# A nanobody at an exposed phenylalanine

A phenylalanine stands on one of the strands of this site, with acidic and basic side chains nearby and loops bearing proline and glycine around them. A binder must therefore meet both nonpolar surface and charge within a small area. The target is a carboxypeptidase regulatory-like domain-containing protein from a Planctomycetales bacterium, and the sequence may represent just one domain of it.

Target sequence: MNQRAHRAWWCCVVVCLIASACGKAEYGEKGVVVRGRIVQNGEPLPLDRPDVGLGVVELKLIPQGANDPMDFASARGDGKFEFIGEGQGVKPGTYRLAVLHYKSGPGTDELQGKLDETNTQITLTVPADQMGDAYDAGDVELSEHLQ

The binder is a nanobody of 126 residues.

Starting sequence: QVQLVESGGGSVQAGGSLRLSCAASGNTRSIIDVGWFRQAPGKEREGVAALRVKIDIPYYADSVKGRFTVSLDNAKNTVYLQMNSLKPEDTALYYCAADTNNSPFGSLDEKDYNYWGQGTQVTVSA

A model of the two together, with the target as the first chain:
């Protein structure tokens, strides 16, 4: 297989995997970019050395009724996050939002799994009328969900 | 299914550098982590470094921190292991592995990785 055929195969496969089925509207199909900010009692979660990428808040977007995340994001020192799916956003619908607080980097979730993909009760509804655009979920206040 | 192919192994003198590549194909969107493992003769396979690919955050075993760097080339679906300041004790068969399960972030436990490459040999001479 020559380089052009192999690269075209890769691009087609990657695009098909991005679109979930080669040759369908999924290729180039727009979604909704989901933005927001993670806060606890109105403040971003504390992170050690976020300037050098040590501490991080990991976010997982899980379709309602599913167990596995469909997208991942990180929140930085200001708490802001953005889910872009495979680059053009996520499908409209209802999702659970998992939040893992790695204050000092990988290993220890300071929330002790209380908002992980198994336990989180945080939901986000991504509106269908924002296809090809962005949706701002605003501040996601964790204190209401840690009880 | 995910397929992983390692390349870039070889022989080098102590203090030298090598870059390993892990090319992924198949259902690459399902990959959550890509890990690098190694097995020296007579030793158990051990985790060396990994990358949570969706958020591009690496993590390392203590024995390689500061010497090894993991990076991602999304356009090529390839994860690299840059190995600098190599020592004879780095001599091993190096494996690339992928985790498509929802395992905890920061794991270098081989049991959390469900797809494996064939391995590439790294030999560091004194």
């Amino acid at each position: 297989m020559n380089q052009r055929a192999h690269r075209a195969w890769w691009c087609c496969v990657v695009v098909c995997l991005i679109a979930s089925a080669c040759g369908k509207a999924e290729y180039g199909e727009k979604g909704v970019v989901v933005r927001g900010r993670i806060v606890q009692n109105g403040e971003p979660l504390p992170l050690d050395r976020p300037d050098v990428g040590l501490g991080v808040v990991e976010l997982k977007l899980i379709p309602q009724g599913a167990n596995d995340p469909m997208d991942f994001a990180s929140a930085r020192g200001d708490g802001k996050f953005e889910f872009i799916g495979e680059g053009q956003g996520v499908k409209p619908g209802t999702y659970r939002l998992a939040v893992l607080h790695y204050k000092s980097g990988p290993g220890t979730d300071e929330l002790q799994g209380k908002l992980d993909e198994t336990n989180t009760q945080i939901t986000l509804t991504v509106p269908a009328d924002q296809m090809g655009d962005a949706y701002d979920a605003g501040d996601v206040e964790l204190s209401e969900h840690l009880q | 299914q995910v397929q992983l192919v390692e390349s870039g192994g070889g022989s080098v003198q102590a203090g030298g550098s090598l870059r390993l590549s892990c090319a992924a194909s198949g259902n690459t969107r399902s990959i959550i982590d890509v890990g690098w493992f190694r097995q020296a003769p007579g030793k158990e396979r051990e985790g060396v470094a990994a990358l949570r690919v969706k958020i591009d955050i690496p993590y390392y075993a203590d024995s390689v921190k500061g010497r090894f760097t993991v990076s991602l080339d999304n356009a090529k679906n390839t994860v690299y292991l840059q190995m600098n300041s190599l020592k004879p004790e780095d001599t091993a068969l190096y494996y690339c592995a992928a985790d498509t399960n929802n395992s905890p972030f920061g794991s270098l436990d081989e049991k959390d990785y469900n797809y494996w490459g064939q391995g590439t040999q790294v030999t560091v001479s004194a």

Residues are numbered sequentially along each chain, without an antibody numbering scheme. All structures and all gains or losses in binding are computed predictions, unconfirmed by experiment.

In the starting model, the nanobody's Ile32, Lys54 and Ile55 gather around that phenylalanine, the target's Phe72. Binder residues Arg29 and Arg52 form salt bridges with the target's Glu86 and Glu58, respectively, while Asn102 and Phe105 reach the site from CDR3. Each variant is compared with the working design, the best found up to that point.

## CDR1 and the target's Phe72

Leucine in place of Ile32 is disfavored by the calculation. The original CDR1 isoleucine rests against the target's Phe72, whereas the leucine variant cannot be placed on the target with confidence. The two residues have the same size and similar hydrophobicity, so the position of the branch may matter, either for meeting the ring or for supporting the loop.

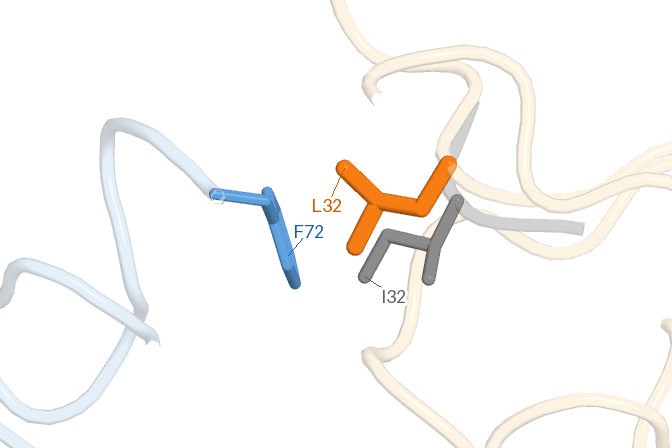
Leucine in place of Ile32 near the target's Phe72, with the old side chain gray, the new one orange and target residues blue. In every panel, a dashed line is a polar contact in that particular model; the text counts only contacts that most of the models share.

With aspartate in place of Asn27, also in CDR1, the calculation finds essentially no difference. Neither residue keeps a steady contact with the target, so the added negative charge appears to have little to act on. The starting sequence remains the working design.

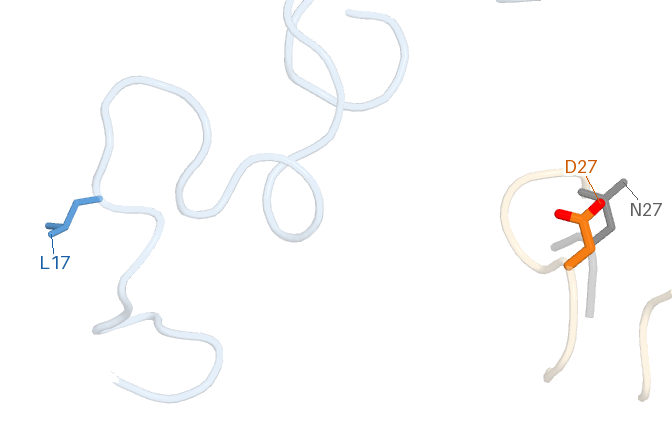
Aspartate in place of Asn27, shown with the target's Leu17.

## CDR3 and the polar contacts

The calculation favors tryptophan in place of Tyr113. Neither aromatic residue has a lasting contact with the target from this CDR3 position, but the nanobody shifts its pose. Its Lys54 gains a salt bridge with the target's Asp71, and its Phe105 comes to lie against the target's Glu58. The larger ring may alter how CDR3 sits on the body of the nanobody, improving the fit indirectly. Trp113 enters the working design.

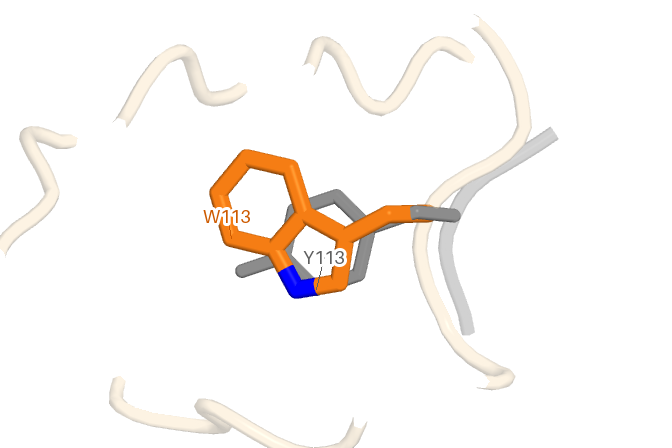
Tryptophan in place of Tyr113, with no target residue near enough to be drawn.

Tyrosine in place of Asn102 is strongly disfavored. The CDR3 asparagine makes hydrogen bonds to the target's Lys60 and Glu117 and touches its Pro69; with tyrosine, no reliable pose emerges. A compact amide can accept a hydrogen bond from lysine while donating one to glutamate. Tyrosine also has a polar tip, but carries it much farther out on a rigid ring, probably beyond the position these partners require.

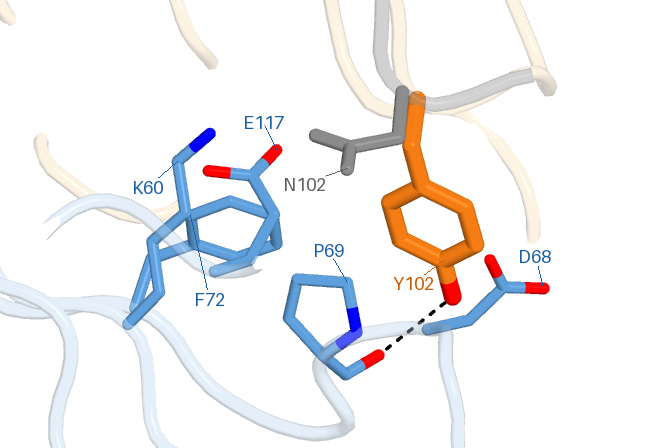
Tyrosine in place of Asn102, among the target's Lys60, Asp68, Pro69, Phe72 and Glu117.

## Around the target's Val56

Leucine in place of Ile57 is disfavored by the calculation. Both versions of this CDR2 residue lie against the target's Val56, and in the variant the binder's Ile55 also picks up contact with the target's Glu58. These contacts do not explain the decline, and keeping a hydrophobic partner evidently does not guarantee an equally good fit.

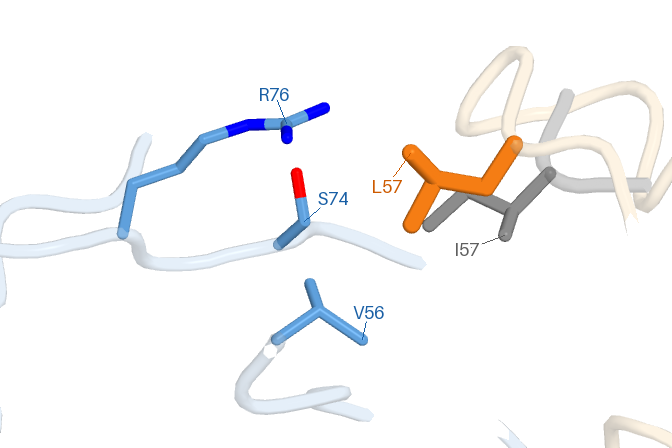
Leucine in place of Ile57, beside the target's Val56, Ser74 and Arg76.

The calculation weighs heavily against glycine in place of Phe105. This CDR3 ring spans the target's Glu58, Tyr102 and Pro106, and without it the complex has no dependable pose. Aromatic rings pack well against both tyrosine and proline. Glycine removes that surface and makes the loop more flexible, and either change could contribute to the loss.

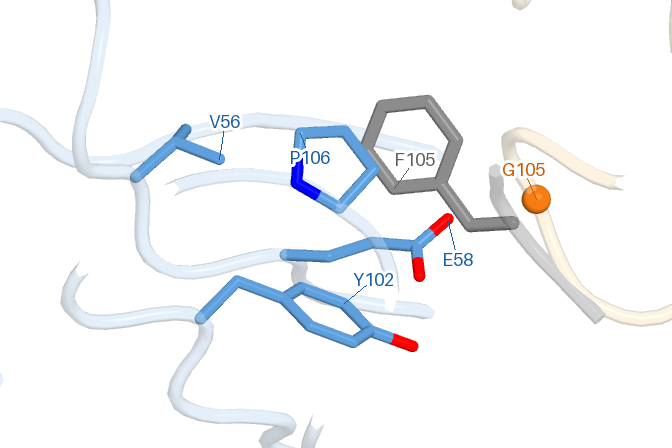
Glycine in place of Phe105, with the variant laid onto the earlier design's pose beside the target's Val56, Glu58, Tyr102 and Pro106.

## The CDR2 turn and neighboring CDR1

Phenylalanine in place of Asp56 is disfavored. Neither side chain holds a steady contact with the target, yet the salt bridge from the binder's Lys54 to the target's Asp71 disappears. A bulky ring may disturb the CDR2 turn enough to move the lysine, while gaining no packing of its own.

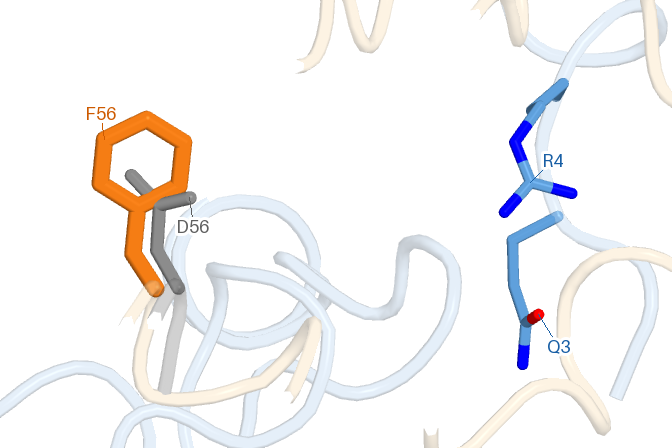
Phenylalanine in place of Asp56, shown with the target's Gln3 and Arg4.

For glycine in place of Lys54, the calculation is strongly unfavorable. The lysine pairs with the target's Asp71 and also lies against its Phe72, while the glycine variant yields no trustworthy pose. Lysine seems well suited here because it offers a hydrocarbon stem to the ring and a charged tip to the carboxylate. Glycine removes both at once, so their separate contributions remain unknown.

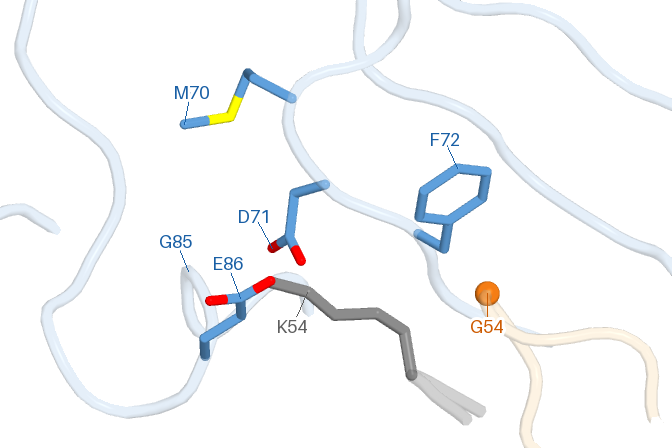
Glycine in place of Lys54, near the target's Met70, Asp71, Phe72, Gly85 and Glu86.

Lysine in place of Ser30 is favored by the calculation. This CDR1 position has no persistent target contact before or after the edit, so the contacts offer no explanation. Longer-range attraction to the site's acidic residues is one possibility. Lys30 joins Trp113 in the working design.

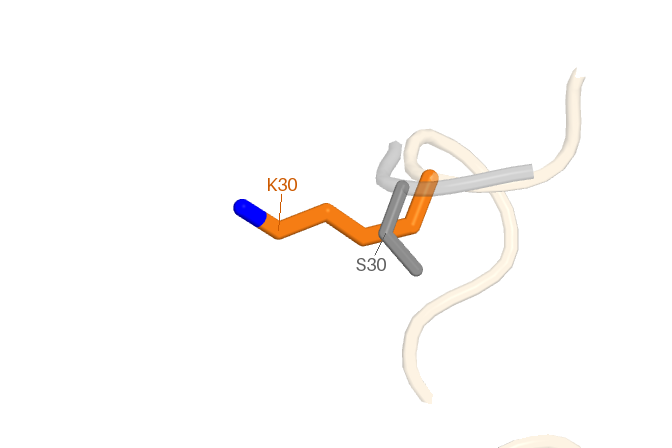
Lysine in place of Ser30, with no target residue close enough to appear.

The calculation favors glycine in place of Asp56. The position still makes no steady contact with the target, but the neighboring binder residue Ile55 leaves the target's Phe72 and settles against its Glu58. Glycine can adopt backbone angles that are difficult for other residues, and may let the turn relax. That would also fit the poorer result with phenylalanine, which removes the same charge but adds bulk without adding backbone freedom. Gly56 is carried forward.

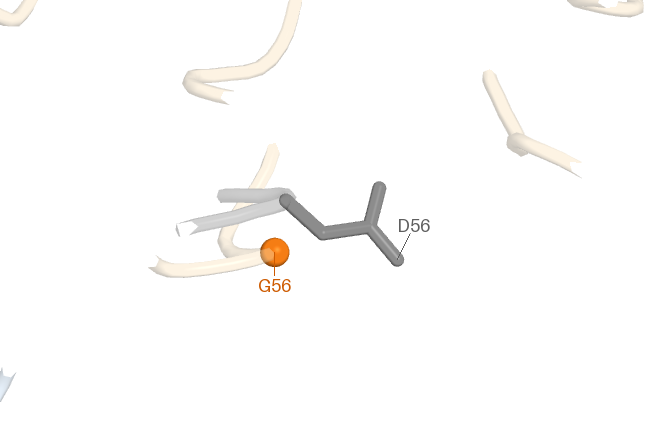
Glycine in place of Asp56, with no target residue within drawing range.

## Packing along the Phe72 strand

Tryptophan in place of Ile32 is strongly disfavored by the calculation. Where isoleucine touches only the target's Phe72, tryptophan reaches Lys60 and Pro69 as well, but the binder's Arg52 loses its own contact with Phe72. The large ring probably crowds an area that neighboring binder residues already serve. Touching more of the target does not by itself improve predicted binding.

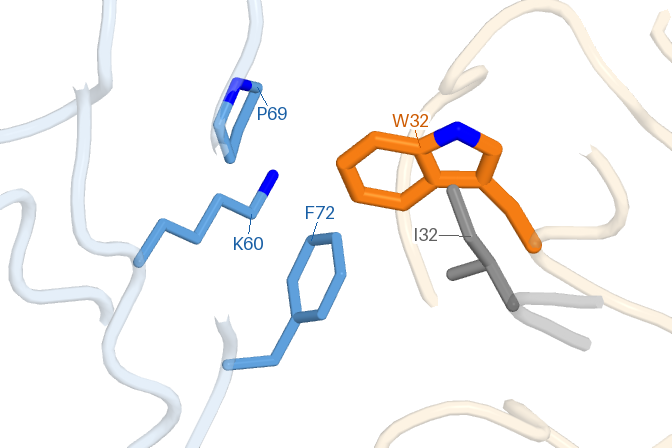
Tryptophan in place of Ile32, beside the target's Lys60, Pro69 and Phe72.

With leucine in place of Ile55, the variant is disfavored. The CDR2 isoleucine covers the target's Glu58, Ala73 and Ser74, and leucine keeps these partners while adding Phe72. The contacts alone do not account for the result. Isoleucine's branch next to the backbone may suit the loop or this strand surface better.

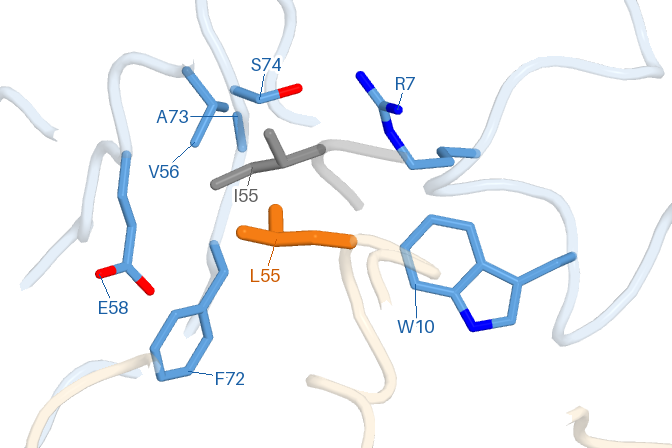
Leucine in place of Ile55, with target residues including Val56, Glu58, Phe72, Ala73 and Ser74.

The calculation strongly disfavors aspartate in place of Ile32. A nonpolar contact with the target's Phe72 gives way to a complex whose pose is uncertain. Holding a carboxylate against a phenyl ring would cost it hydration with little in return. Together with the leucine and tryptophan variants, this suggests that the position needs both nonpolar character and a particular compact shape.

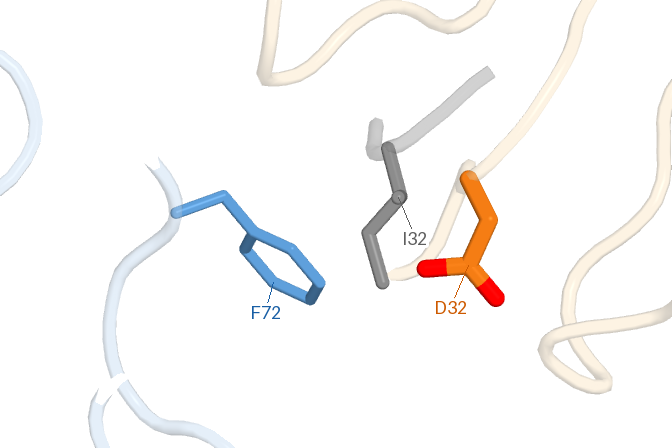
Aspartate in place of Ile32, next to the target's Phe72.

## The Glu58 patch and the Pro106 edge

Phenylalanine in place of Arg52 is heavily disfavored. The CDR2 arginine forms a salt bridge with the target's Glu58 and packs against both that residue and Phe72, despite lying near the like charge of the target's Lys60. The variant has no confident placement. Phenylalanine avoids the possible repulsion and could in principle pack against a ring, but the lost salt bridge probably matters more.

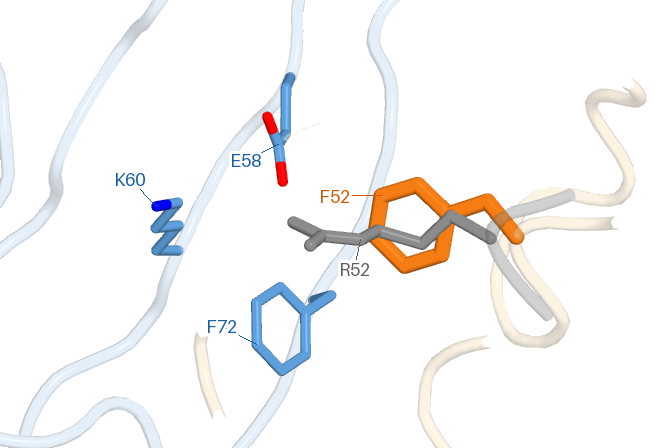
Phenylalanine in place of Arg52, near the target's Glu58, Lys60 and Phe72.

Leucine in place of Gly106 leaves the calculated outcome about the same. The CDR3 glycine only grazes the target's Pro106, whereas leucine packs against it, and the binder's Phe105 gains contact with the target's Val56. This edge has room for a side chain, but filling it brings no clear predicted benefit. The working design keeps its glycine.

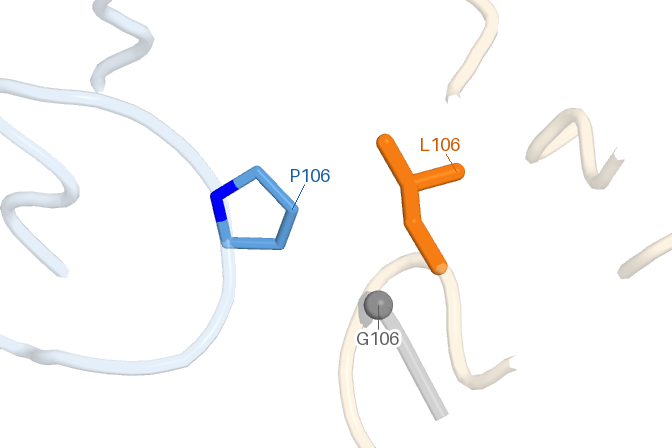
Leucine in place of Gly106, beside the target's Pro106.

The calculation comes out strongly against leucine in place of Arg52. The arginine's salt bridge to the target's Glu58 and its packing on Phe72 again give way to an unresolved pose. With aromatic and aliphatic replacements both faring so poorly, the position probably depends on arginine's charge and reach.

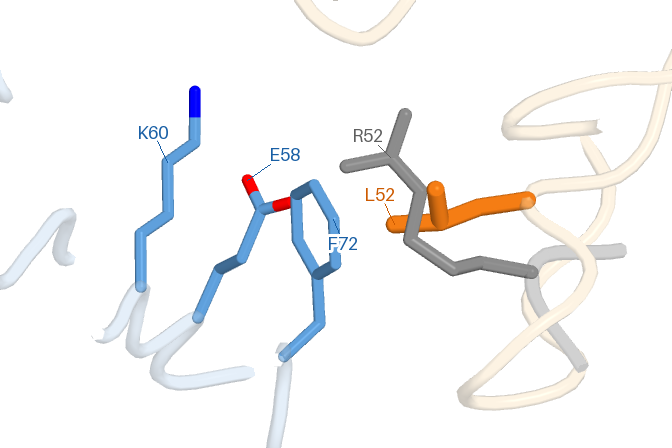
Leucine in place of Arg52, near the target's Glu58, Lys60 and Phe72.

## The interface as a whole

The best design combines lysine in place of Ser30, glycine in place of Asp56 and tryptophan in place of Tyr113.

Final sequence: QVQLVESGGGSVQAGGSLRLSCAASGNTRKIIDVGWFRQAPGKEREGVAALRVKIGIPYYADSVKGRFTVSLDNAKNTVYLQMNSLKPEDTALYYCAADTNNSPFGSLDEKDWNYWGQGTQVTVSA

The calculation strongly favors it over the starting design, although confidence in the modelled interface is only moderate. None of the three new residues makes a steady contact with the target, so their benefit appears to be indirect.

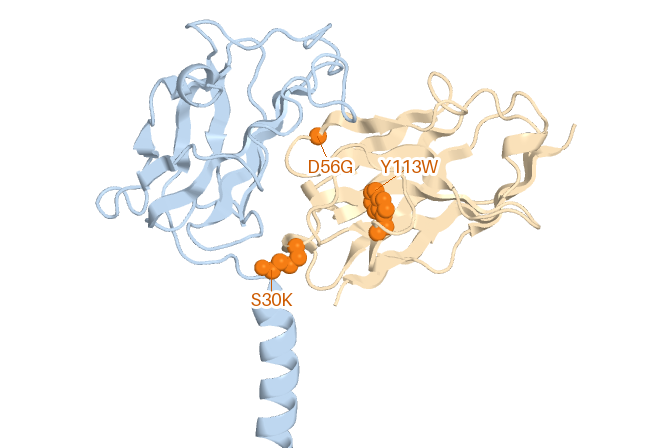
The final complex, with the target pale blue, the binder pale orange and the side chains that differ from the start as orange spheres.

The predictions favor a binder that surrounds the target's Phe72 with a compact isoleucine at position 32 and the long stems of Arg52 and Lys54. The positive tips of those two residues pair with the target's Glu58 and Asp71, respectively, and Lys54 also makes a hydrogen bond to the backbone of the target's Gly85. A small amide at binder position 102 suits the target's Lys60 and Glu117, and an aromatic ring at 105 suits its Tyr102 and Pro106. Isoleucine is preferred to leucine at binder positions 55 and 57. The binder's Arg29 pairs with the target's Glu86 and its Tyr59 rests on the target's Pro106, though neither is tested by an edit.

The calculation argues against bulk at binder positions 32, 56 and 102, negative charge at 32, nonpolar replacements for Arg52, and removal of the side chains at 54 and 105. The predicted gains come from keeping these contact residues and adjusting their surroundings, with lysine at 30, glycine at 56 and tryptophan at 113.